# Shaping a nanobody against a cupin domain

The target is the (S)-ureidoglycine aminohydrolase cupin domain-containing protein from Gammaproteobacteria.

Target sequence: MMLKLNTPITLDQLDSWGTVVDLGSTIVEGDANAYGKFTLGTPDQPSSGGYFGVTKSIFRMTYPFSEQATVVKGQVTLTNEDTGEKWTFKEGDSWIVEKGTKVLWQVDTDYFIKHYFSAN

Starting nanobody, numbered sequentially like the target: QVQLAESGGGLVQPGGSLRLSCSASGGSSYEPKNGWYRQAPGKQRELVASIIVGWFVVTNYADSVKGRFTISRDNVEKRVYLEMNNLKPEDTAVYYCNAKSNGRDYWGQGTQVTVSS

Computed backbone of the complex, before any changes:
């Protein structure tokens, strides 16, 4: 199977995944409505990939897997809460986060969408 | 829209095991949240276990079943399981599977689990 990514996408093309609290995160500010669609496997497998979307919010999480992600739409600012390192990512920017990293998510735009690939 | 059907219930001796299964059909969208609830005669329906599959997998269990019951989900076959080990008479109830999507709850018809000598 081969899938083309990085096409224009909006939240209405994704499925509702509830809020980031339902996904194991702690909301600091905003509603943090979550959306997604799997592109490879599911998170209970050794590796998986998908689109993740979220509305404007601030939330905390500890990564339960290692992840590479690329911004598809919008802007996010991530802070590594263990080190204080902070970066802003725009459309086309990518990052890698290792399993166990504590991250503060700040969704800067009305909504944000990334494509991610994760490994356990 | 979404139709749920439970199976795997029955009569079992204390200390025994059962595996409940819930199949889903219909619906046009992904259902990220599933649960197993139970209701004994004369009691309110209570949550037994829940599973959320989205960006991460998140499970939750009632204190009375922790360590004995395991919820799992097969996303390809659209099935949800409840593995019940070390069953006790107190676990006797009708077990219902549940799916939550877009603010709506969907329920199966239930399957009877009876734990008796």
């Amino acid at each position: 199977m081969m899938l083309k990514l990085n096409t224009p996408i909006t939240l209405d093309q994704l499925d509702s995944w509830g809020t980031v609290v339902d996904l194991g995160s702690t909301i600091v500010e905003g509603d943090a409505n979550a959306y997604g669609k799997f592109t490879l496997g599911t998170p209970d497998q050794p590796s998986s990939g998908g689109y993740f979307g979220v509305t404007k919010s601030i939330f905390r999480m500890t990564y339960p897997f290692s992840e590479q992600a690329t911004v598809v739409k919008g802007q996010v600012t991530l802070t590594n809460e263990d080190t204080g390192e902070k970066w802003t990512f725009k459309e086309g920017d990518s990052w890698i986060v290792e399993k166990g990293t504590k991250v503060l998510w700040q969704v800067d735009t009305d909504y944000f969408i990334k494509h991610y690939f994760s490994a356990n | 829209q979404v139709q749920l059907a439970e199976s795997g219930g029955g009569l079992v001796q204390p200390g025994g095991s059962l595996r409940l299964s819930c199949s889903a059909s219909g619906g046009s969208s992904y259902e990220p949240k599933n649960g197993w609830y139970r209701q004994a005669p004369g009691k309110q329906r209570e949550l037994v276990a829940s599973i959320i599959v989205g960006w991460f997998v998140v499970t939750n269990y009632a204190d009375s079943v922790k360590g004995r019951f395991t919820i799992s989900r097969d996303n390809v076959e659209k099935r949800v399981y409840l593995e019940m080990n070390n069953l006790k008479p107190e676990d006797t109830a009708v077990y219902y599977c549940n799916a939550k999507s877009n603010g709506r709850d969907y329920w199966g018809q239930g399957t009877q689990v009876t734990v008796s000598s």

Every structure here, and every gain, loss or lack of change in binding, is computed rather than measured.

## CDR2 and the surface around target Trp17

Q: The nanobody takes tryptophan in place of Tyr30 and phenylalanine in place of Gly54. Which is predicted to bind more strongly, this variant or the starting design?

A: The starting design, by far, so it remains the incumbent. Its Tyr30, in CDR1, rests against target Asp15, Trp17 and Phe38, while Gly54, in CDR2, grazes target Trp17, Leu23, Phe38, Pro43 and Tyr116. The variant cannot be placed reliably on the target. A phenyl ring may overfill the space around the glycine, though either mutation could be responsible.

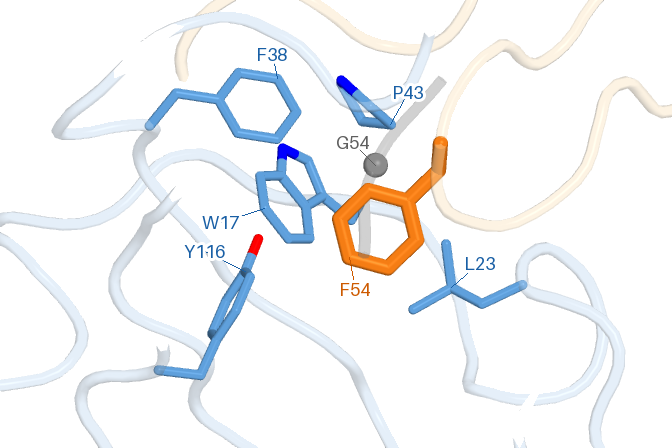
Phenylalanine in place of Gly54 is shown near target Trp17, Leu23 and Phe38, with the old residue gray, the new side chain orange and the target's residues blue. Only one of the repeated predictions is pictured each time, with dashes for its possible hydrogen bonds; the text goes by what most predictions agree on, which may be fewer bonds.

Q: With only leucine in place of Gly54, is binding tightened or loosened?

A: Greatly loosened, by the prediction. Leucine meets target Trp17, Leu23 and Phe38, but the nanobody shifts. Its Tyr30 leaves target Asp15 and Trp17 for Pro43, and its Val53 loses target Pro43. Although leucine suits hydrophobic neighbors, it seems to fit only by displacing the binder.

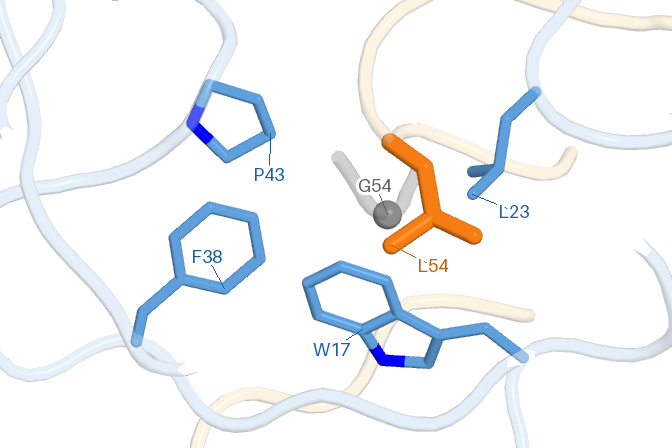
Leucine in place of Gly54 is shown with target Trp17, Leu23, Phe38 and Pro43.

Q: How do leucine in place of Ile52, lysine in place of Gly54, arginine in place of Phe56 and isoleucine in place of Val58 rate together?

A: They are predicted to be very harmful, and no dependable binding arrangement emerges. In the incumbent, Ile52 meets target Asp22, Val58 meets target Leu23, and Phe56 lies against target Leu23, Met61, Pro64 and Phe65. Burying lysine and arginine in such nonpolar surroundings would plausibly be costly, because their charges favor water.

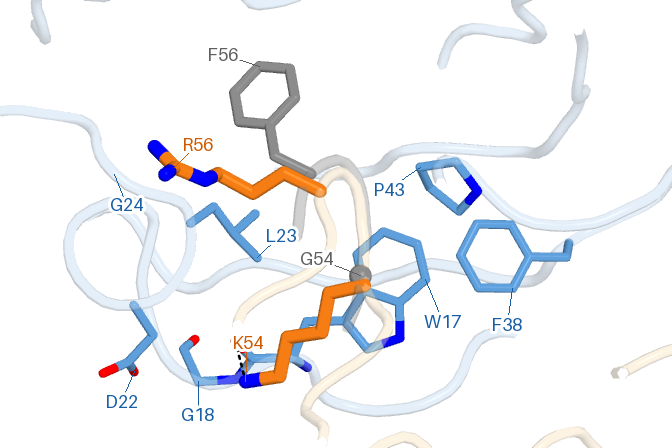
Arginine in place of Phe56 and lysine in place of Gly54 appear near target Trp17, Asp22, Leu23 and Phe38.

Q: Rank proline in place of Val53 against the incumbent: which binds more strongly?

A: The incumbent, by a wide computed margin. Its valine sits against target Phe38 and Pro43, whereas the variant has no trustworthy placement. Proline is also nonpolar, but it restricts the backbone and lacks an amide hydrogen, so it may distort CDR2.

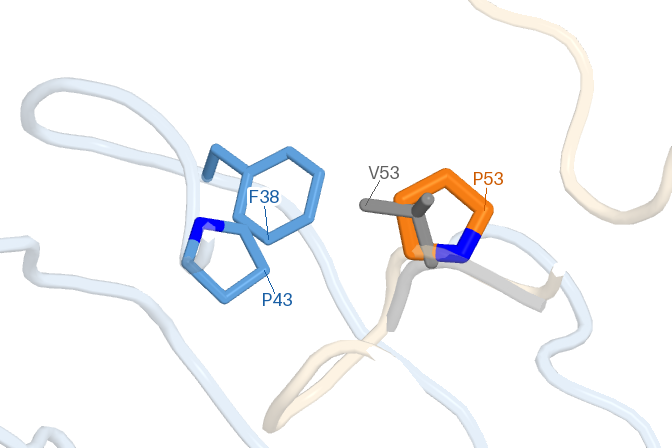
Proline in place of Val53 is drawn beside target Phe38 and Pro43.

Q: Does alanine in place of Gly54 tighten or loosen binding?

A: It tightens predicted binding, and this variant becomes the incumbent. Where glycine only brushes its neighbors, alanine settles against target Trp17. A methyl group apparently fills a gap too small for leucine, and it may also steady the loop.

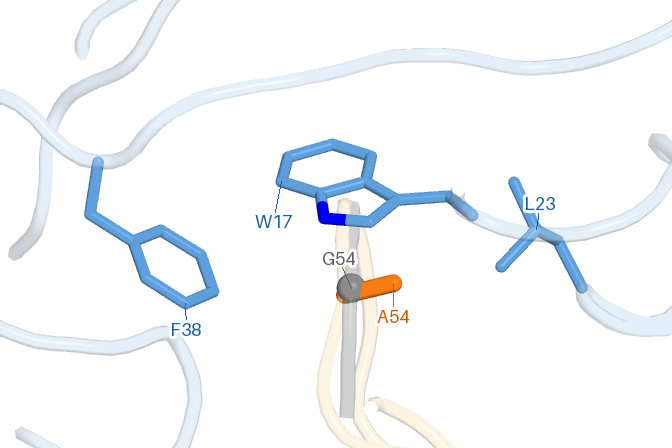
Alanine in place of Gly54 is shown among target Trp17, Leu23 and Phe38.

## The pocket at target Glu67 and its surroundings

Q: How do phenylalanine in place of Tyr30 and leucine in place of Trp55 rate as a pair?

A: Severely harmful, in the prediction, with no reliable bound structure. The incumbent's Trp55 reaches among target residues including Trp17, Phe52, Tyr63 and Tyr116, and hydrogen-bonds to target Glu67. Leucine's side chain cannot make that bond, which may matter. The nanobody also loses the hydroxyl of Tyr30, a neighbor of target Asp15, so the cause is unresolved.

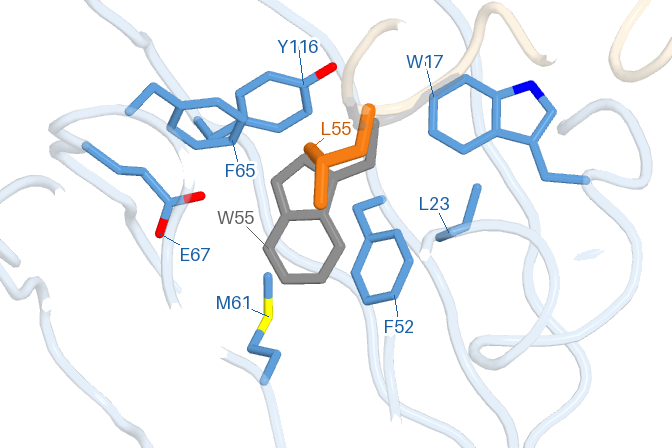
Leucine in place of Trp55 appears with target Trp17, Phe52, Glu67 and Tyr116.

Q: A variant has tryptophan in place of Pro32 and isoleucine in place of Val57. Does it or the incumbent bind more strongly?

A: The variant is predicted to be stronger, and both mutations carry forward. Binder Pro32 touches only target Trp17, while the broad indole spreads across target Ser16, Trp17, Gly18 and Asp22. Binder Ile57 keeps valine's partners, target Pro43 and Asp44. The wider coverage by CDR1 is an appealing explanation, but neither mutation is tested alone.

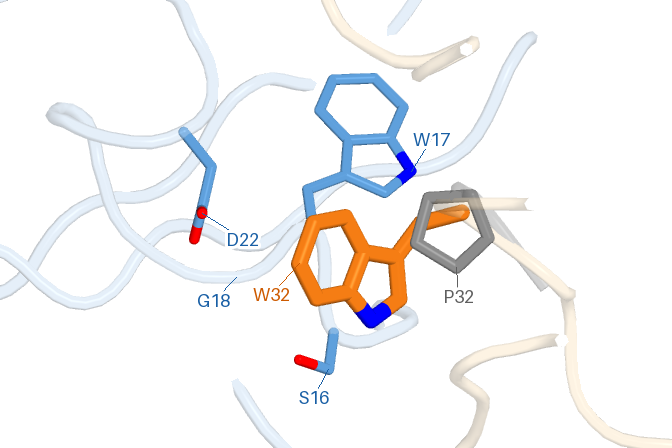
Tryptophan in place of Pro32 is shown with target Ser16, Trp17, Gly18 and Asp22.

Q: With tryptophan in place of Val53, leucine in place of Ala54, phenylalanine in place of Trp55 and alanine in place of Phe56, is binding tightened or loosened?

A: Much loosened, as modelled, and the nanobody moves. Its Trp53 only skims target Pro43 and Asp44, its Phe55 has no hydrogen bond to target Glu67, and its Ala56 gives up target Met61, Pro64 and Phe65. Leucine probably crowds position 54 again. Any of these could contribute.

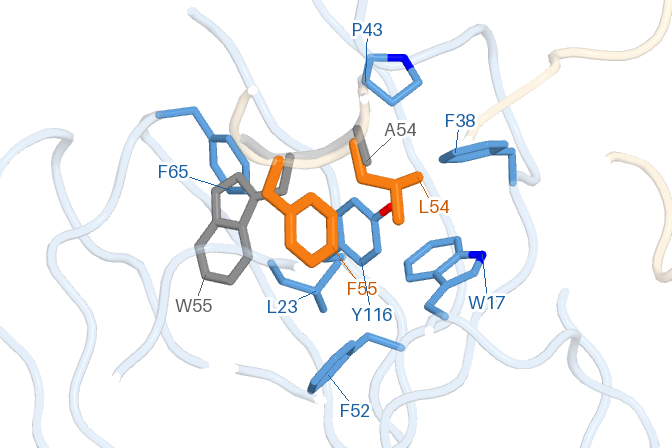
Phenylalanine in place of Trp55 and leucine in place of Ala54 appear near target Trp17, Leu23 and Phe52, with the old binder laid onto the new pose.

Q: How would you rate threonine in place of Ser29 together with tyrosine in place of Gly103?

A: Neutral, by the computed estimate, so the incumbent stays. Neither serine nor threonine at binder position 29 keeps in touch with the target. The new CDR3 tyrosine only just reaches target Ser16 and Tyr35, apparently too lightly to matter in this variant.

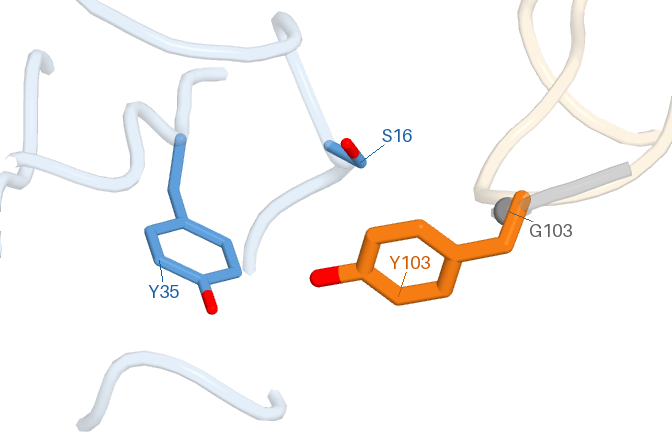
Tyrosine in place of Gly103 is drawn near target Ser16 and Tyr35.

Q: Take threonine in place of Ile52, methionine in place of Val53, glutamine in place of Trp55 and tyrosine in place of Gly103. Which binds more strongly, variant or incumbent?

A: The variant is computed to be stronger and becomes the incumbent with all four mutations. Its Gln55 gives up much of tryptophan's packing but stays against target Trp17 and Tyr116, and hydrogen-bonds to target Glu67 and Lys114. An amide both donates and accepts hydrogen bonds, which may suit a pocket with opposite charges among its aromatic rings.

Binder Thr52 adds a hydrogen bond to the backbone of target Asp22, and binder Lys33 gains a salt bridge with that aspartate. The methionine keeps target Pro43 and trades Phe38 for Asp44. Binder Tyr103 now leans on target Ser16 and hydrogen-bonds to target Tyr35. No single mutation can take the credit.

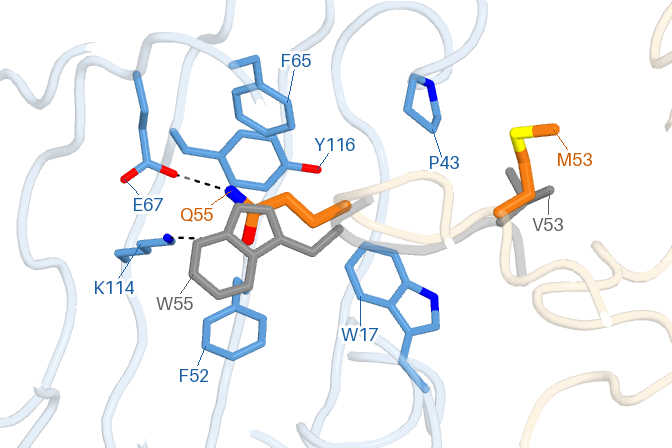
Glutamine in place of Trp55 and methionine in place of Val53 are shown with target Trp17, Pro43, Glu67, Lys114 and Tyr116.

## Target Pro43, Asp44 and the neighboring surfaces

Q: Is binding tighter or looser with leucine in place of Ile57?

A: Looser, according to the prediction. Both isomers lie against target Pro43 and Asp44, although binder Tyr30 loses target Thr42 in the variant. Branching close to the backbone may help here, but the local contacts do not explain the difference.

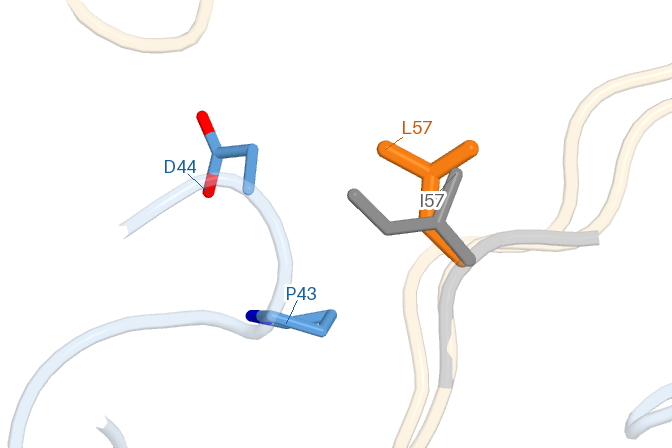
Leucine in place of Ile57 appears beside target Pro43 and Asp44.

Q: How does this set rate: histidine in place of Lys33, phenylalanine in place of Met53, isoleucine in place of Phe56 and proline in place of Tyr103?

A: It is expected to harm binding. Histidine, shorter and mostly uncharged, loses the salt bridge to target Asp22. Isoleucine misses target Met61 and Tyr63, and proline lets go of target Ser16 and Tyr35. Binder Gln55 also loses its bond to target Lys114. The gains, including binder Phe53 reaching target Phe38 and Thr42, apparently do not compensate.

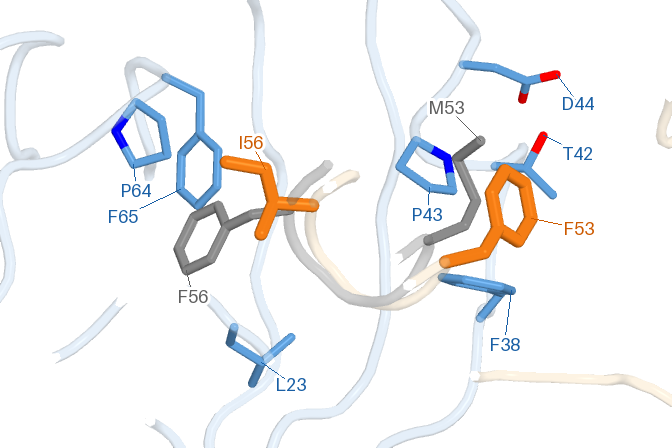
Isoleucine in place of Phe56 and phenylalanine in place of Met53 are shown with target Leu23, Phe38, Pro43 and Phe65.

Q: Rank the incumbent against a variant with isoleucine in place of each of Thr52, Ala54 and Val58, plus tryptophan in place of Tyr103. Which is stronger?

A: The incumbent is predicted to bind far more strongly. The variant's Ile52 and Trp103 keep their neighbors but lack the hydroxyls and lose the hydrogen bonds to target Asp22 and Tyr35. Its Ile58 drops target Gly24, and its Gln55 no longer bonds to target Lys114. Binder Ile54 meets the same target Trp17 and Leu23 as alanine, so its extra bulk may simply crowd the loop.

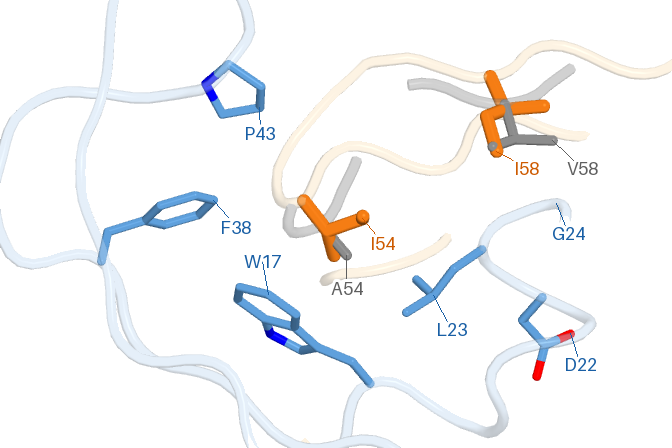
Isoleucines in place of Ala54 and Val58 appear near target Trp17, Leu23, Gly24 and Phe38.

Q: With lysine in place of Tyr30, tyrosine in place of both Phe56 and Ile57, and tryptophan in place of Tyr103, does binding tighten or loosen?

A: Modelled binding loosens sharply. Binder Lys30 forms a salt bridge with target Asp15 but leaves Phe38 and Thr42. Binder Tyr56 bonds to the backbone of target Leu23 but leaves Met61 and Tyr63, while binder Tyr57 keeps target Pro43 and Asp44. The hydrogen bonds to target Tyr35 and Lys114 disappear. The new polar contacts seem a poor exchange for what is lost.

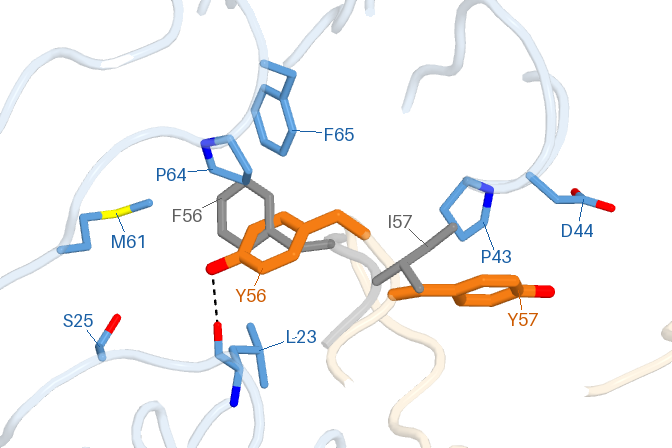
Tyrosines in place of Phe56 and Ile57 are drawn with target Leu23, Pro43, Asp44, Met61 and Phe65.

## Target Ser16, Trp17 and Tyr35

Q: How does leucine in place of Ala54 rate on its own?

A: Very harmful to predicted binding. Leucine touches target Trp17 and Leu23, just as alanine does. Elsewhere, binder Tyr30, Trp32 and Gln55 lose target Thr42, Ser16 and Trp17, respectively. This suggests that a large side chain here acts as a wedge, lifting other residues off the target.

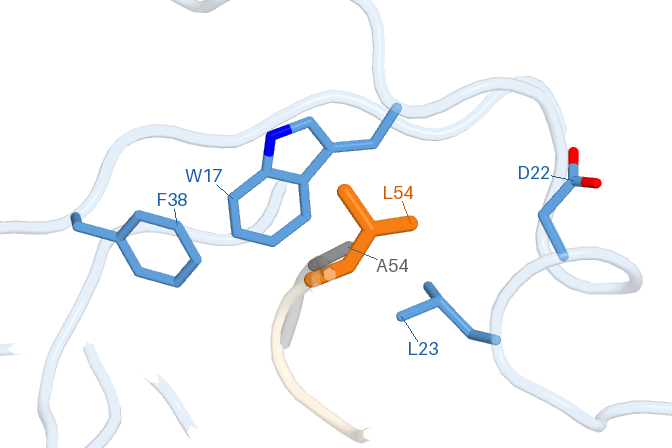
Leucine in place of Ala54 is shown among target Trp17, Asp22, Leu23 and Phe38.

Q: Which binds more strongly, the incumbent or a variant with arginine in place of Ile57 and histidine in place of Tyr103?

A: The incumbent, by a large predicted margin. Neither new side chain holds a lasting contact, so position 57 loses target Pro43 and Asp44, and position 103 loses target Ser16 and Tyr35. The nanobody repositions, gaining a backbone hydrogen bond between its Ala54 and target Pro43 but separating its Thr52 from target Asp22. Losing support in both CDR2 and CDR3 may let it slide.

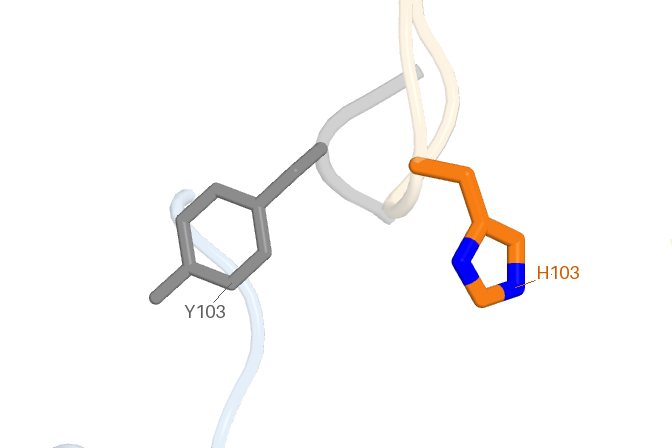
Histidine in place of Tyr103 is shown with the old binder laid onto the new pose and no target residue close enough to draw.

## The whole interface

The best design overall is the variant that introduces Thr52, Met53, Gln55 and Tyr103 while carrying Trp32, Ala54 and Ile57 forward. It is predicted to bind far better than the starting nanobody, and its interface is modelled with confidence.

Final sequence: QVQLAESGGGLVQPGGSLRLSCSASGGSSYEWKNGWYRQAPGKQRELVASITMAQFIVTNYADSVKGRFTISRDNVEKRVYLEMNNLKPEDTAVYYCNAKSNYRDYWGQGTQVTVSS

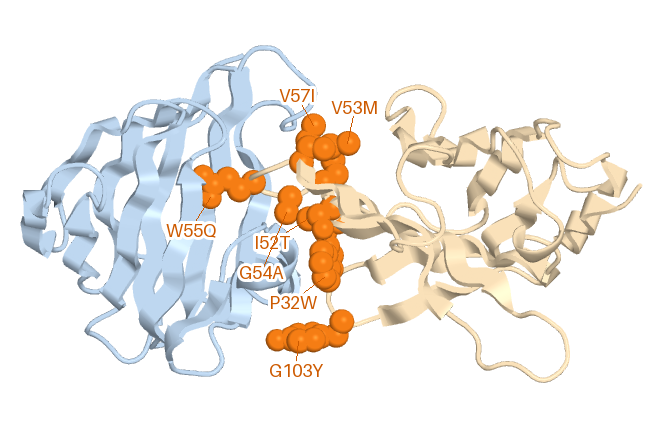
The final complex is shown with the target pale blue, the binder pale orange and the side chains that differ from the start as orange spheres.

The predictions favor an interface centered on the binder's CDR2. Single mutations give the clearest guidance: alanine at 54 against target Trp17 and Leu23, isoleucine over leucine at 57 beside target Pro43 and Asp44, and no proline at 53.

Combined mutations suggest the rest. The favored design has a hydrogen-bonding glutamine at 55 for target Glu67 and Lys114, a nonpolar ring at 56 for the patch around target Met61 and Phe65, and methionine at 53 against target Pro43. It meets target Asp22 with a small hydroxyl side chain at 52 and a positive charge at 33. Around these, binder Trp32 covers target Ser16 to Gly18, binder Tyr30 rests on target Phe38, and binder Tyr103 bonds to target Tyr35.

Above all, the predictions disfavor bulk at binder position 54, where every variant with something larger than alanine fares far worse. Less directly, they argue against arginine at 56 or 57, and against side chains at 55 that cannot hydrogen-bond to target Glu67.